Designing a minibinder against a DUF2441 protein

The surface this binder covers combines exposed strand edges, the loops between them and a neighbouring helical patch. It belongs to a DUF2441 domain-containing protein from the Rhizobium/Agrobacterium group, and the binder has 92 residues.

Target sequence: MAIFYHCAPVKLGVGSIIEPGNWGRVITIWAYRHNLYHREMVFEHVRQIMKPEAPSRMEALFACLSLDEARSYCAVEDQKSALIYECETLDDDANTYIAPLNAFSMKTVEYDMALQYWHAAFPLSEASTALTNFMGVGRVAYEVVTMSRLRVISPAIDPFG

Starting binder: MTLNLSEIDEKTFEFRIDGDDDDDDDIFTVIIIKDDDDDDDIVEIIISYDGDGDDDFFFSERVNMGPDADDSITVILKGDDFTKELTLRRRR

A model of the two together, with the target as the first chain:
């Protein structure tokens, strides 16, 4: 069981269970009209070649390892409605990876971004017991990519407060 | 606004936001999907916002409300001068 932080523009009650696959559904519904459709197709292609044991971004649920990272993730314009939830994983055997967010800040083509992302991605089982400190001190920001369901264990947290 | 999940299979809402004098209106589209069976615990929320330029926003959340959770979920739609809430309520 791990603790992760999830952002959503929805007021959820404690005990709510969030299902994986939400981002993949957005990409599938909007397809070529979504500005990130091509990026996600490239990322899935590179995953299948380079790290097929990692969860597909098209099937996974995304979260942050710390509240500070969740606030950064929720920040700014497309996150105005967002609320943050502390969640616990429900499926202990679910495929869960940690991957670098800084791949998305590279000034390069999507293929190179995907190579960096999957090259640096690692399974949660390889993270230290000080996982929060691992992410919070002077290093590359990461995201959680998990096939686990998440159960909400906190009231909504204001991302700007 | 409140929607009872036991009474629907799928419902779409559009919320139009008046633009500036020179801009077209912005539209939030919200789609609420509940499974056909008698189980009111699972709801899917899909949000689309067509903003100006590169400000488009897309969101999806599939939520099992759980036996111990609150009986409602509130969707929050927020823009620069606009806030709307849509409450989804399960019955029993």
């Amino acid at each position: 069981m791990a603790i992760f932080y999830h952002c959503a523009p929805v007021k959820l009650g404690v005990g709510s269970i969030i299902e994986p696959g939400n981002w993949g559904r957005v990409i599938t519904i909007w397809a070529y009209r979504h500005n990130l459709y091509h990026r996600e197709m490239v990322f899935e292609h590179v995953r299948q070649i380079m790290k097929p044991e990692a969860p597909s971004r098209m099937e996974a649920l995304f979260a942050c390892l710390s509240l500070d990272e969740a606030r950064s993730y929720c920040a700014v314009e497309d996150q105005k409605s967002a609320l943050i939830y502390e969640c616990e994983t429900l499926d202990d055997d679910a495929n869960t990876y940690i991957a670098p967010l800084n791949a998305f800040s590279m000034k390069t083509v999507e293929y190179d971004m995907a190579l960096q992302y999957w090259h640096a991605a690692f399974p949660l089982s390889e993270a230290s017991t000080a996982l929060t400190n691992f992410m919070g001190v002077g290093r590359v920001a990461y995201e959680v990519v998990t096939m686990s369901r998440l159960r909400v264990i906190s009231p909504a947290i204001d991302p700007f407060g | 606004m409140t929607l009872n999940l036991s009474e629907i299979d799928e419902k779409t809402f559009e919320f139009r936001i008046d633009g500036d004098d020179d801009d077209d209106d912005d539209i939030f589209t919200v789609i609420i999907i509940k499974d056909d069976d008698d189980d009111d615990d699972i709801v899917e929320i899909i949000i689309s916002y067509d903003g100006d330029g590169d400000d488009d926003f897309f969101f999806s959340e599939r939520v099992n409300m759980g036996p111990d959770a609150d009986d409602s979920i509130t969707v929050i739609l927020k823009g620069d001068d606009f806030t709307k809430e849509l409450t989804l309520r399960r019955r029993r």

At the outset, binder strands pair backbone to backbone with the target's Pro9, Lys11, Ile17 and Glu19, while binder side chains reach over to Ile29 and Trp30 on the helix. All structures and outcomes here are computed rather than measured, so real binding may differ. Each variant is built on, and compared with, the best design so far, called the parent sequence. Mutations are always in the binder.

1. Problem: Phe58 packs against the target's Val26, Trp30 and His34, Glu61 hydrogen-bonds to its His6 and Asn22, and Asp68 grazes its Val14. Do F58K, E61W and D68R help or hurt? Solution: They hurt badly in the prediction. No reliable bound arrangement emerges. Giving up aromatic packing and hydrogen bonds together may be too much, though no single mutation can be blamed.

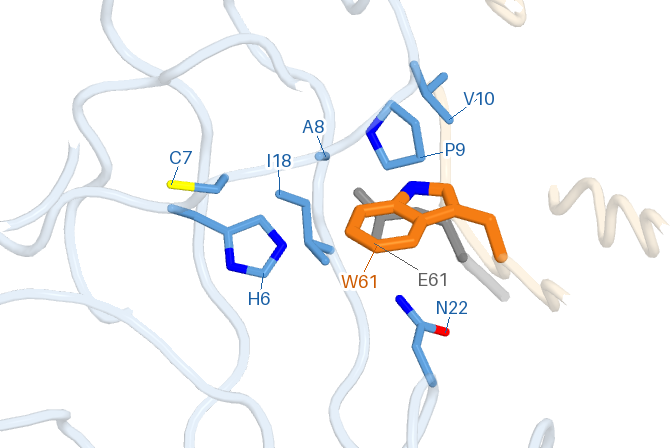
E61W beside target His6, Ile18 and Asn22, with the old side chain gray, the new one orange and target residues blue. Throughout, dashed lines are the polar contacts of just the one model drawn; only those that persist from model to model count as bonds in the text.

2. Problem: Glu61 bonds to target His6 and Asn22, Val75 brushes target Pro9, and Glu85 forms a salt bridge with target Lys11. Is a variant with E61R, V75A and E85D predicted to bind more weakly or more strongly? Solution: Far more weakly, by prediction. Again the complex cannot be modelled with confidence. Arginine reverses the charge at 61 and cannot accept hydrogen bonds as glutamate does, which is one plausible cause.

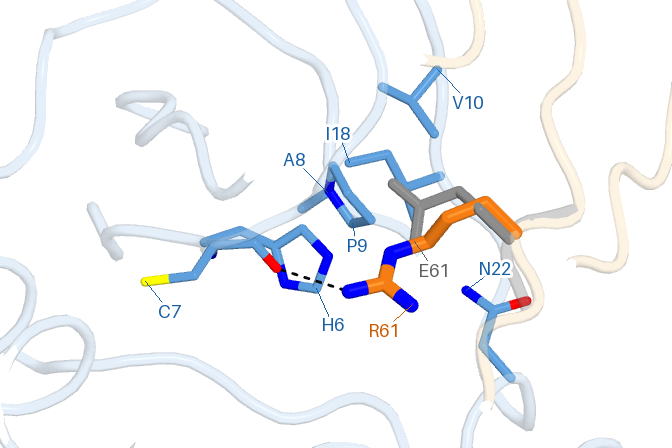
E61R near target His6, Ala8 and Asn22.

3. Problem: Ile46 rests on target Ile29, and Val63 on target Leu12. Do I46L and V63I strengthen the binder's modelled hold? Solution: Yes, predicted binding strengthens, and both join the parent sequence. Leu46 reaches target Trp30 as well as Ile29, Ile63 stays on Leu12, and binder Ser60 gains a hydrogen bond to target Arg25. These modest changes of shape probably fit the hydrophobic surface more snugly.

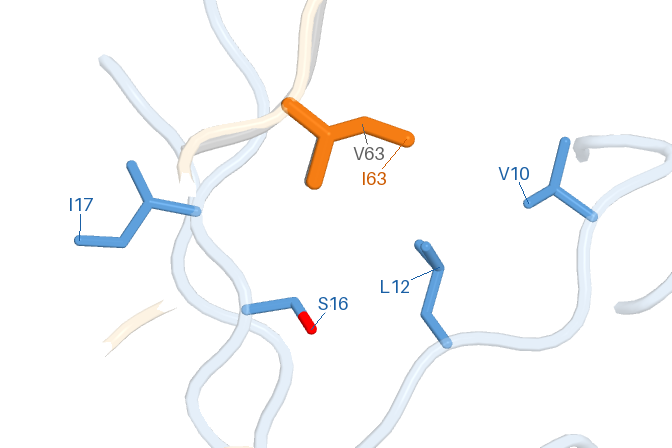
V63I with target Val10, Leu12 and Ile17.

4. Problem: Glu44 and Ser60 make polar contacts with target Arg25, Arg62 lies against its Glu19 and Arg25, and Leu77 skims its Ser81. Which way do E44K, S60G, R62I and L77I shift predicted affinity? Solution: Sharply downward, in the model. The binder moves, with Lys44 pairing with target Glu19 and Ile62 landing on target Val10. The backbone bonds from position 62 to Glu19 and Asn22 vanish, suggesting that the strand pairing is disrupted.

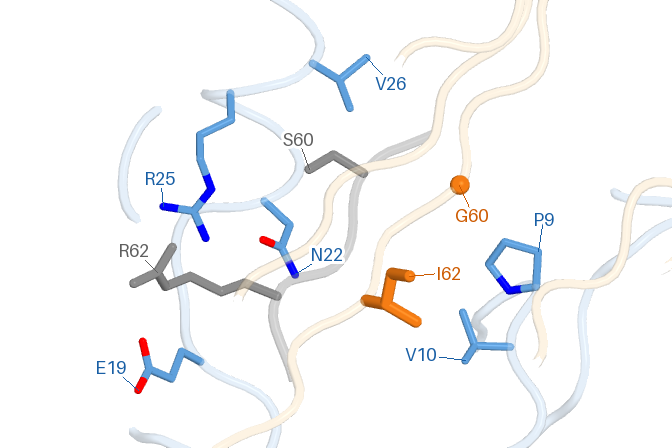
R62I and S60G among target Val10, Glu19, Asn22 and Arg25.

5. Problem: Ile32 has no stable target contact, Glu61 bonds to target His6 and Asn22, Ile76 packs on its Ser81 and Leu83, and Lys78 on its Lys80 and Ser81. Do I32V, E61Y, I76L and K78A favour or disfavour binding in the model? Solution: They strongly disfavour predicted binding. Tyr61 keeps the His6 bond but loses the one to Asn22. The binder's Phe59 also leaves target Ala8, and its Leu46 leaves Trp30, so the ring may be crowding the interface.

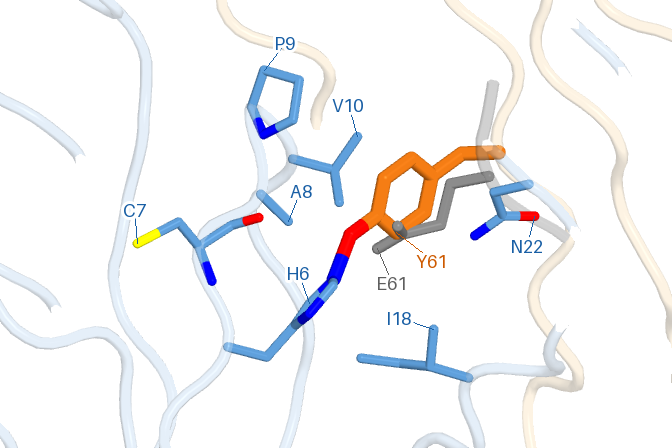
E61Y with target His6, Ala8, Val10 and Asn22.

6. Problem: Asp35 has no lasting contact with the target, and Ser72 only grazes its Lys11. Do D35R and S72E help or hurt? Solution: Neither, by prediction, so the parent sequence stays. Arg35 finds no partner and Glu72 forms no salt bridge with Lys11. Both positions seem too peripheral for their charge to matter much.

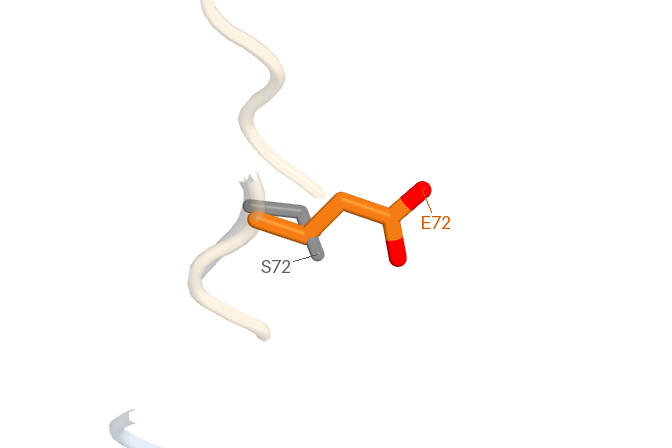
S72E, with no target residue close enough to be drawn.

7. Problem: Phe57 has no steady partner, Ile63 sits on target Leu12, and Gly79 brushes target Lys80. Would F57H, I63F and G79N make predicted binding weaker or stronger? Solution: Much weaker, the model suggests. Phe63 adds contact with target Val10 and Ile18, while binder Lys78 loses its backbone bond to target Ser81. The ring may be too bulky here, although the other mutations could contribute.

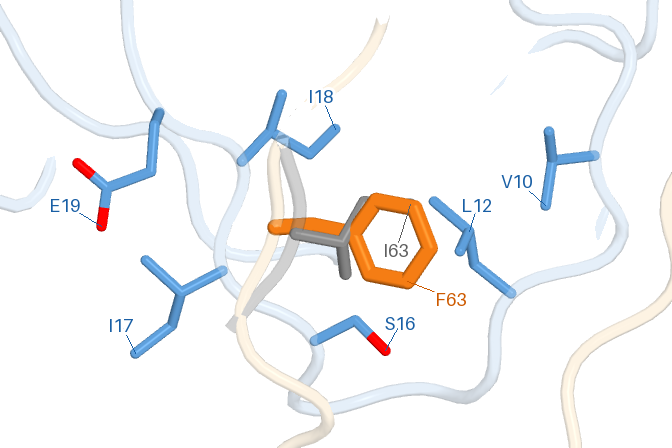
I63F against target Val10, Leu12 and Ile18.

8. Problem: Arg62 pairs with target Glu19, Asp68 grazes its Val14, Ile73 packs on its Leu12, and Lys78 meets its Lys80 and Ser81. Do R62Q, D68K, I73G and K78Q tighten the binder's computed grip? Solution: No, it is predicted to weaken greatly. The model finds no convincing placement. Glycine at 73 is a reasonable suspect, since it removes a hydrophobic side chain and tends to destabilise strands.

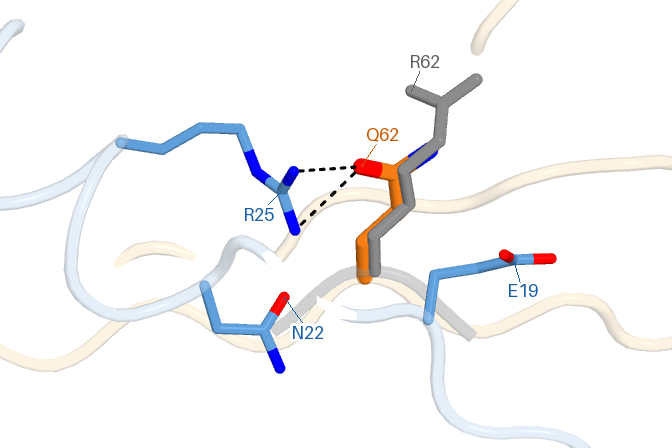
R62Q near target Glu19, Asn22 and Arg25.

9. Problem: Asp56 makes no regular target contact, Ser72 skims target Lys11, and Ile76 packs on its Ser81 and Leu83. In which direction do D56L, S72E and I76L move modelled affinity? Solution: Neither; it is expected to stay about the same, and none is kept. Leu76 preserves the backbone bonds to target Pro9 and Ser81 and now packs on Pro9, Lys11 and Leu83. Either hydrophobic side chain appears to suit this spot.

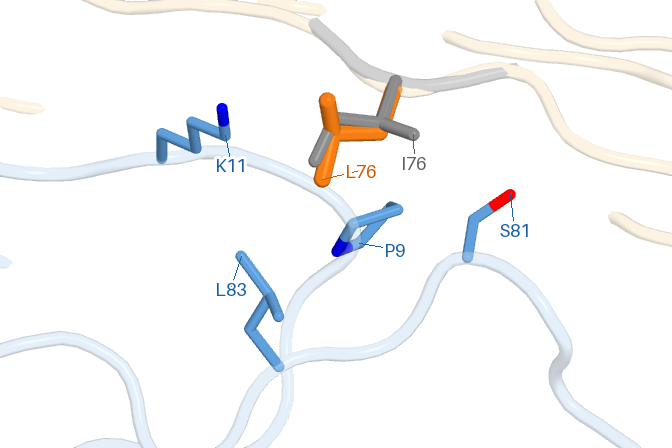
I76L with target Pro9, Lys11, Ser81 and Leu83.

10. Problem: Glu61 bonds to target His6 and Asn22, and Ile76 to its Pro9 and Ser81 through the backbone. Is predicted binding favoured or disfavoured by E61K and I76Q? Solution: Heavily disfavoured, according to the model. Lys61 makes neither of glutamate's bonds. Gln76 bonds to target Lys11 but gives up both backbone bonds and the packing on Leu83, apparently a poor trade.

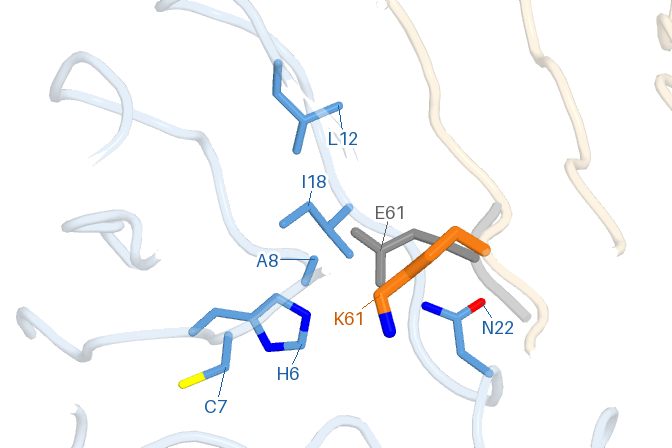
E61K near target His6, Ala8 and Asn22.

11. Problem: Glu44 forms a salt bridge with target Arg25, Phe57 lacks a steady partner, and Ile76 and Lys78 flank target Ser81. Do E44D, F57W, I76L and K78A help or hurt? Solution: They help in the prediction, and all four enter the parent sequence. Asp44 loses the salt bridge, but Trp57 reaches target Gln79 and binder Phe58 adds target Arg33. Leu76 packs as in variant 9, while Ala78 may ease repulsion from target Lys80. The credit cannot be divided, but I76L and K78A now look unlikely to explain variant 5.

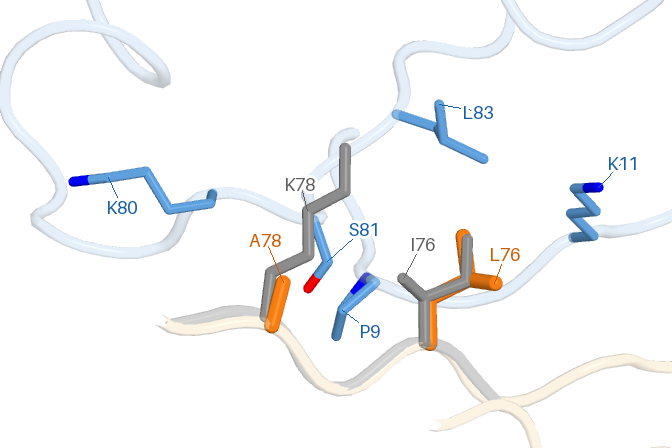
I76L and K78A with target Pro9, Lys80, Ser81 and Leu83.

12. Problem: Ile47 grazes target Trp30, Trp57 rests on its Gln79, Glu61 bonds to its His6 and Asn22, and Asp70 skims its Gly13 and Val14. Are I47T, W57E, E61Y and D70E predicted to give weaker or stronger binding? Solution: Far weaker, as modelled. Glu57 loses the Gln79 contact and Tyr61 lacks the Asn22 bond. Binder Phe59 and Leu46 lose the same contacts as in variant 5, again suggesting crowding by tyrosine.

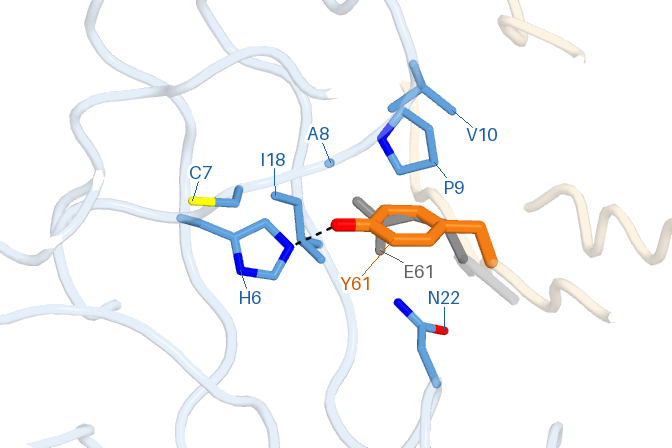
E61Y among target His6, Val10, Ile18 and Asn22.

13. Problem: Lys34 and Asp36 have no consistent target contacts, and Gly66, in a loop, brushes target Gly15. Do K34H, D36V and G66P strengthen the predicted hold? Solution: Yes, modelled binding improves, and all three are carried forward. Pro66 packs on target Ile17, and binder Asp70 gains a backbone bond with target Val14, though some packing on Ile18 and Lys11 goes. Proline may stiffen the loop in a useful shape; any effect of His34 or Val36 is probably indirect.

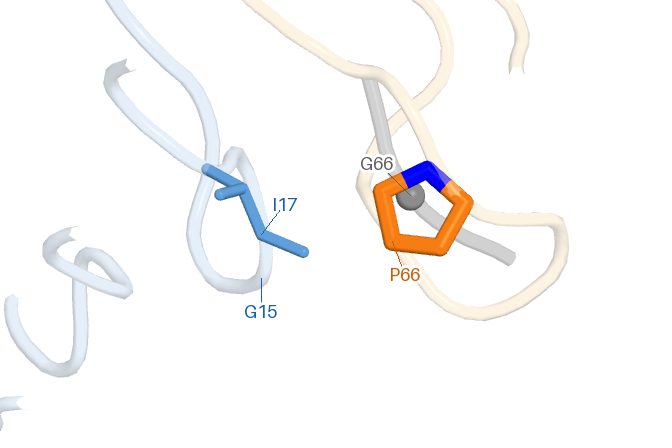
G66P beside target Gly15 and Ile17.

14. Problem: Phe58 lies against target Trp30, Arg33 and His34, and Glu61 bonds to its His6 and Asn22. Which way do F58S and E61Y push computed affinity? Solution: Steeply downward, by prediction. Ser58 bonds to Trp30 but leaves Arg33 and His34. Tyr61 touches more of the target, even bonding to its Cys7 backbone, yet the same Asn22 bond and neighbouring packing disappear. Extra contacts evidently need not mean a better fit.

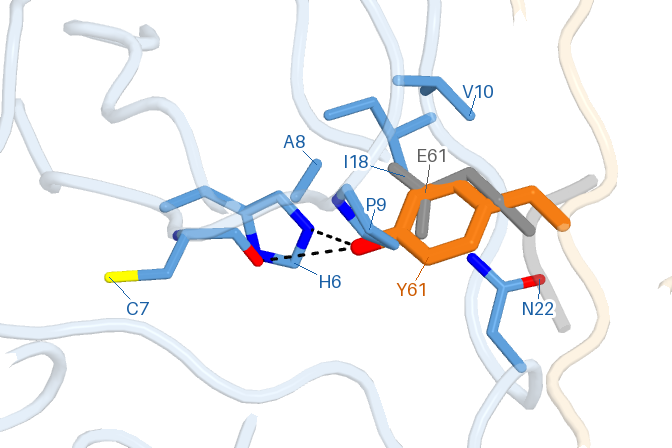
E61Y with target His6, Cys7, Pro9 and Asn22.

15. Problem: Ile47 skims target Trp30, Ile63 packs on its Leu12, and Pro66 on its Ile17. Do I47V, I63V and P66V favour or disfavour modelled binding? Solution: They are expected to disfavour it greatly. Val63 and Val66 both find new contacts, but binder Asn64, Ala69 and Asp70 lose their packing on target Ile17, Gly15 and Gly13, respectively. The loop seems to rearrange, perhaps for want of proline's constraint.

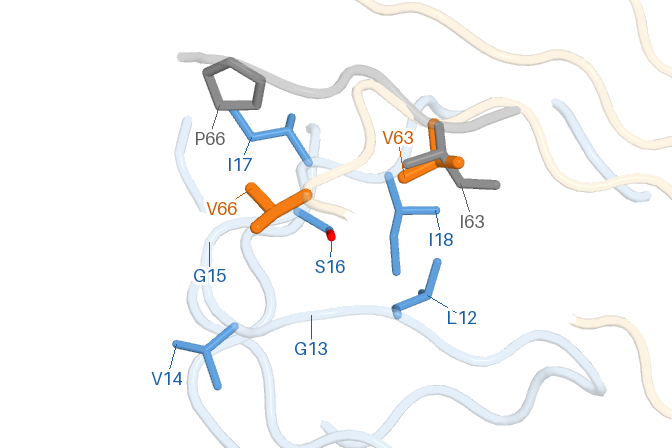
I63V and P66V along target Leu12, Gly13, Gly15 and Ile17.

16. Problem: Asp56 has no stable partner, while Phe58 covers target Trp30, Arg33 and His34. Do D56L and F58S help or hurt? Solution: They hurt predicted binding. Leu56 reaches Trp30, and Ser58 keeps only a hydrogen bond to His34. Since D56L appeared harmless in variant 9, losing the aromatic ring is the likelier cause.

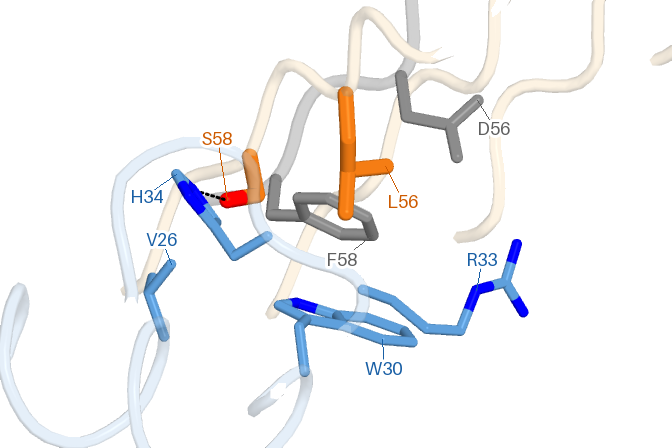
F58S and D56L near target Trp30, Arg33 and His34.

17. Problem: Phe58 packs on the target's Trp30 patch, Asn64 pairs with its Ile17, and Val75 and Ala78 graze its Pro9 and Ser81. Is a variant with F58T, N64S, V75I and A78P predicted to bind more weakly or more strongly? Solution: More weakly, in the prediction. Thr58 touches Trp30 and bonds to His34 but misses Arg33. Binder Leu76 loses its bond to target Ser81, and binder Asp80 its salt bridge to target Lys80, possibly because Pro78 distorts the strand.

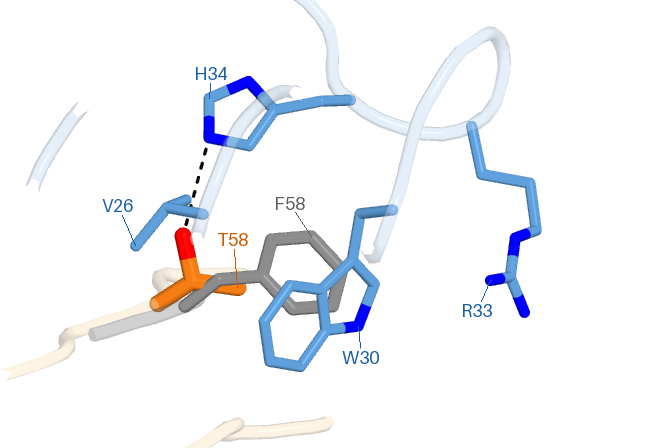
F58T with target Val26, Trp30, Arg33 and His34.

18. Problem: Ile47, Ser48 and Phe58 all touch target Trp30, the first only lightly, and Val75 brushes target Pro9. Do I47T, S48Y, F58Y and V75L strengthen the binder's predicted hold? Solution: No, computed binding gets much weaker. Both tyrosines pack on Trp30, but binder Glu61 and Arg62 lose their bonds to target Asn22, and Pro66 leaves target Ile17. The added bulk may lever the binder out of place.

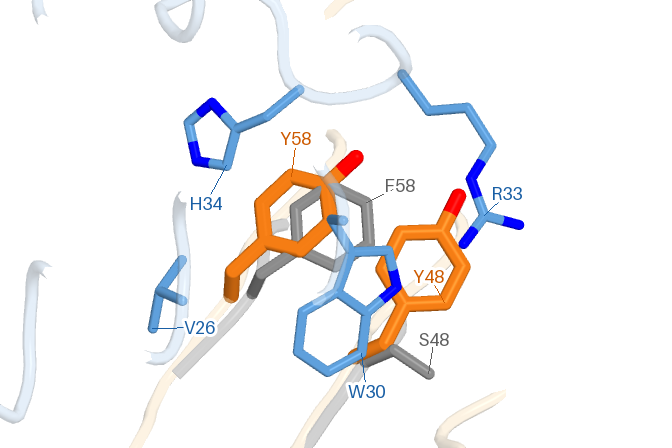
F58Y and S48Y around target Val26, Trp30 and His34.

The best design is variant 13, which carries K34H, D36V, E44D, I46L, F57W, V63I, G66P, I76L and K78A. It has a confidently modelled interface and is predicted to bind far better than the start.

Final binder: MTLNLSEIDEKTFEFRIDGDDDDDDDIFTVIIIHDVDDDDDIVDILISYDGDGDDDWFFSERINMPPDADDSITVLLAGDDFTKELTLRRRR

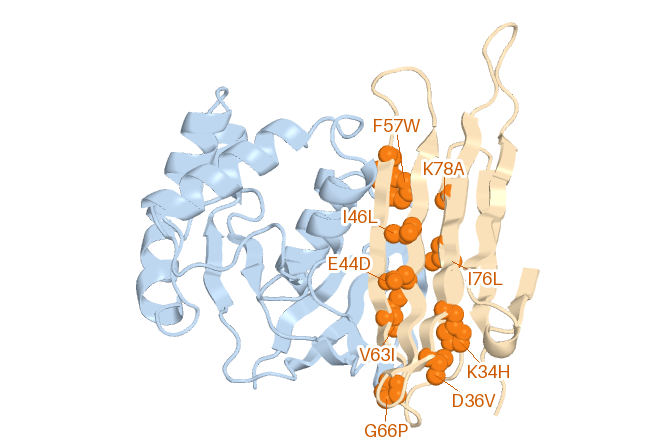
The final complex, with the target pale blue, the binder pale orange and side chains that differ from the start as orange spheres.

What does this target want? The predictions favour a binder whose positions 62, 64, 70, 74 and 76 make backbone bonds to the target's Glu19, Ile17, Val14, Lys11 and Pro9, respectively. They favour glutamate at 61 for the target's His6 and Asn22, and phenylalanine at 58 against its Trp30, Arg33 and His34. Every variant replacing either residue fares worse, though always with other mutations present.

Around these, the favoured side chains are mostly hydrophobic: Leu46 on the target's Ile29 and Trp30, Ile45 and Phe59 on its Val10, Ile63 and Ile73 on its Leu12, Pro66 on its Ile17, and leucine or isoleucine at 76 on its Leu83. The predictions argue against aromatic or positive residues at 61, small polar ones at 58, a bulky ring at 48 or 63, and any change that buys new contacts at the cost of the backbone pairing.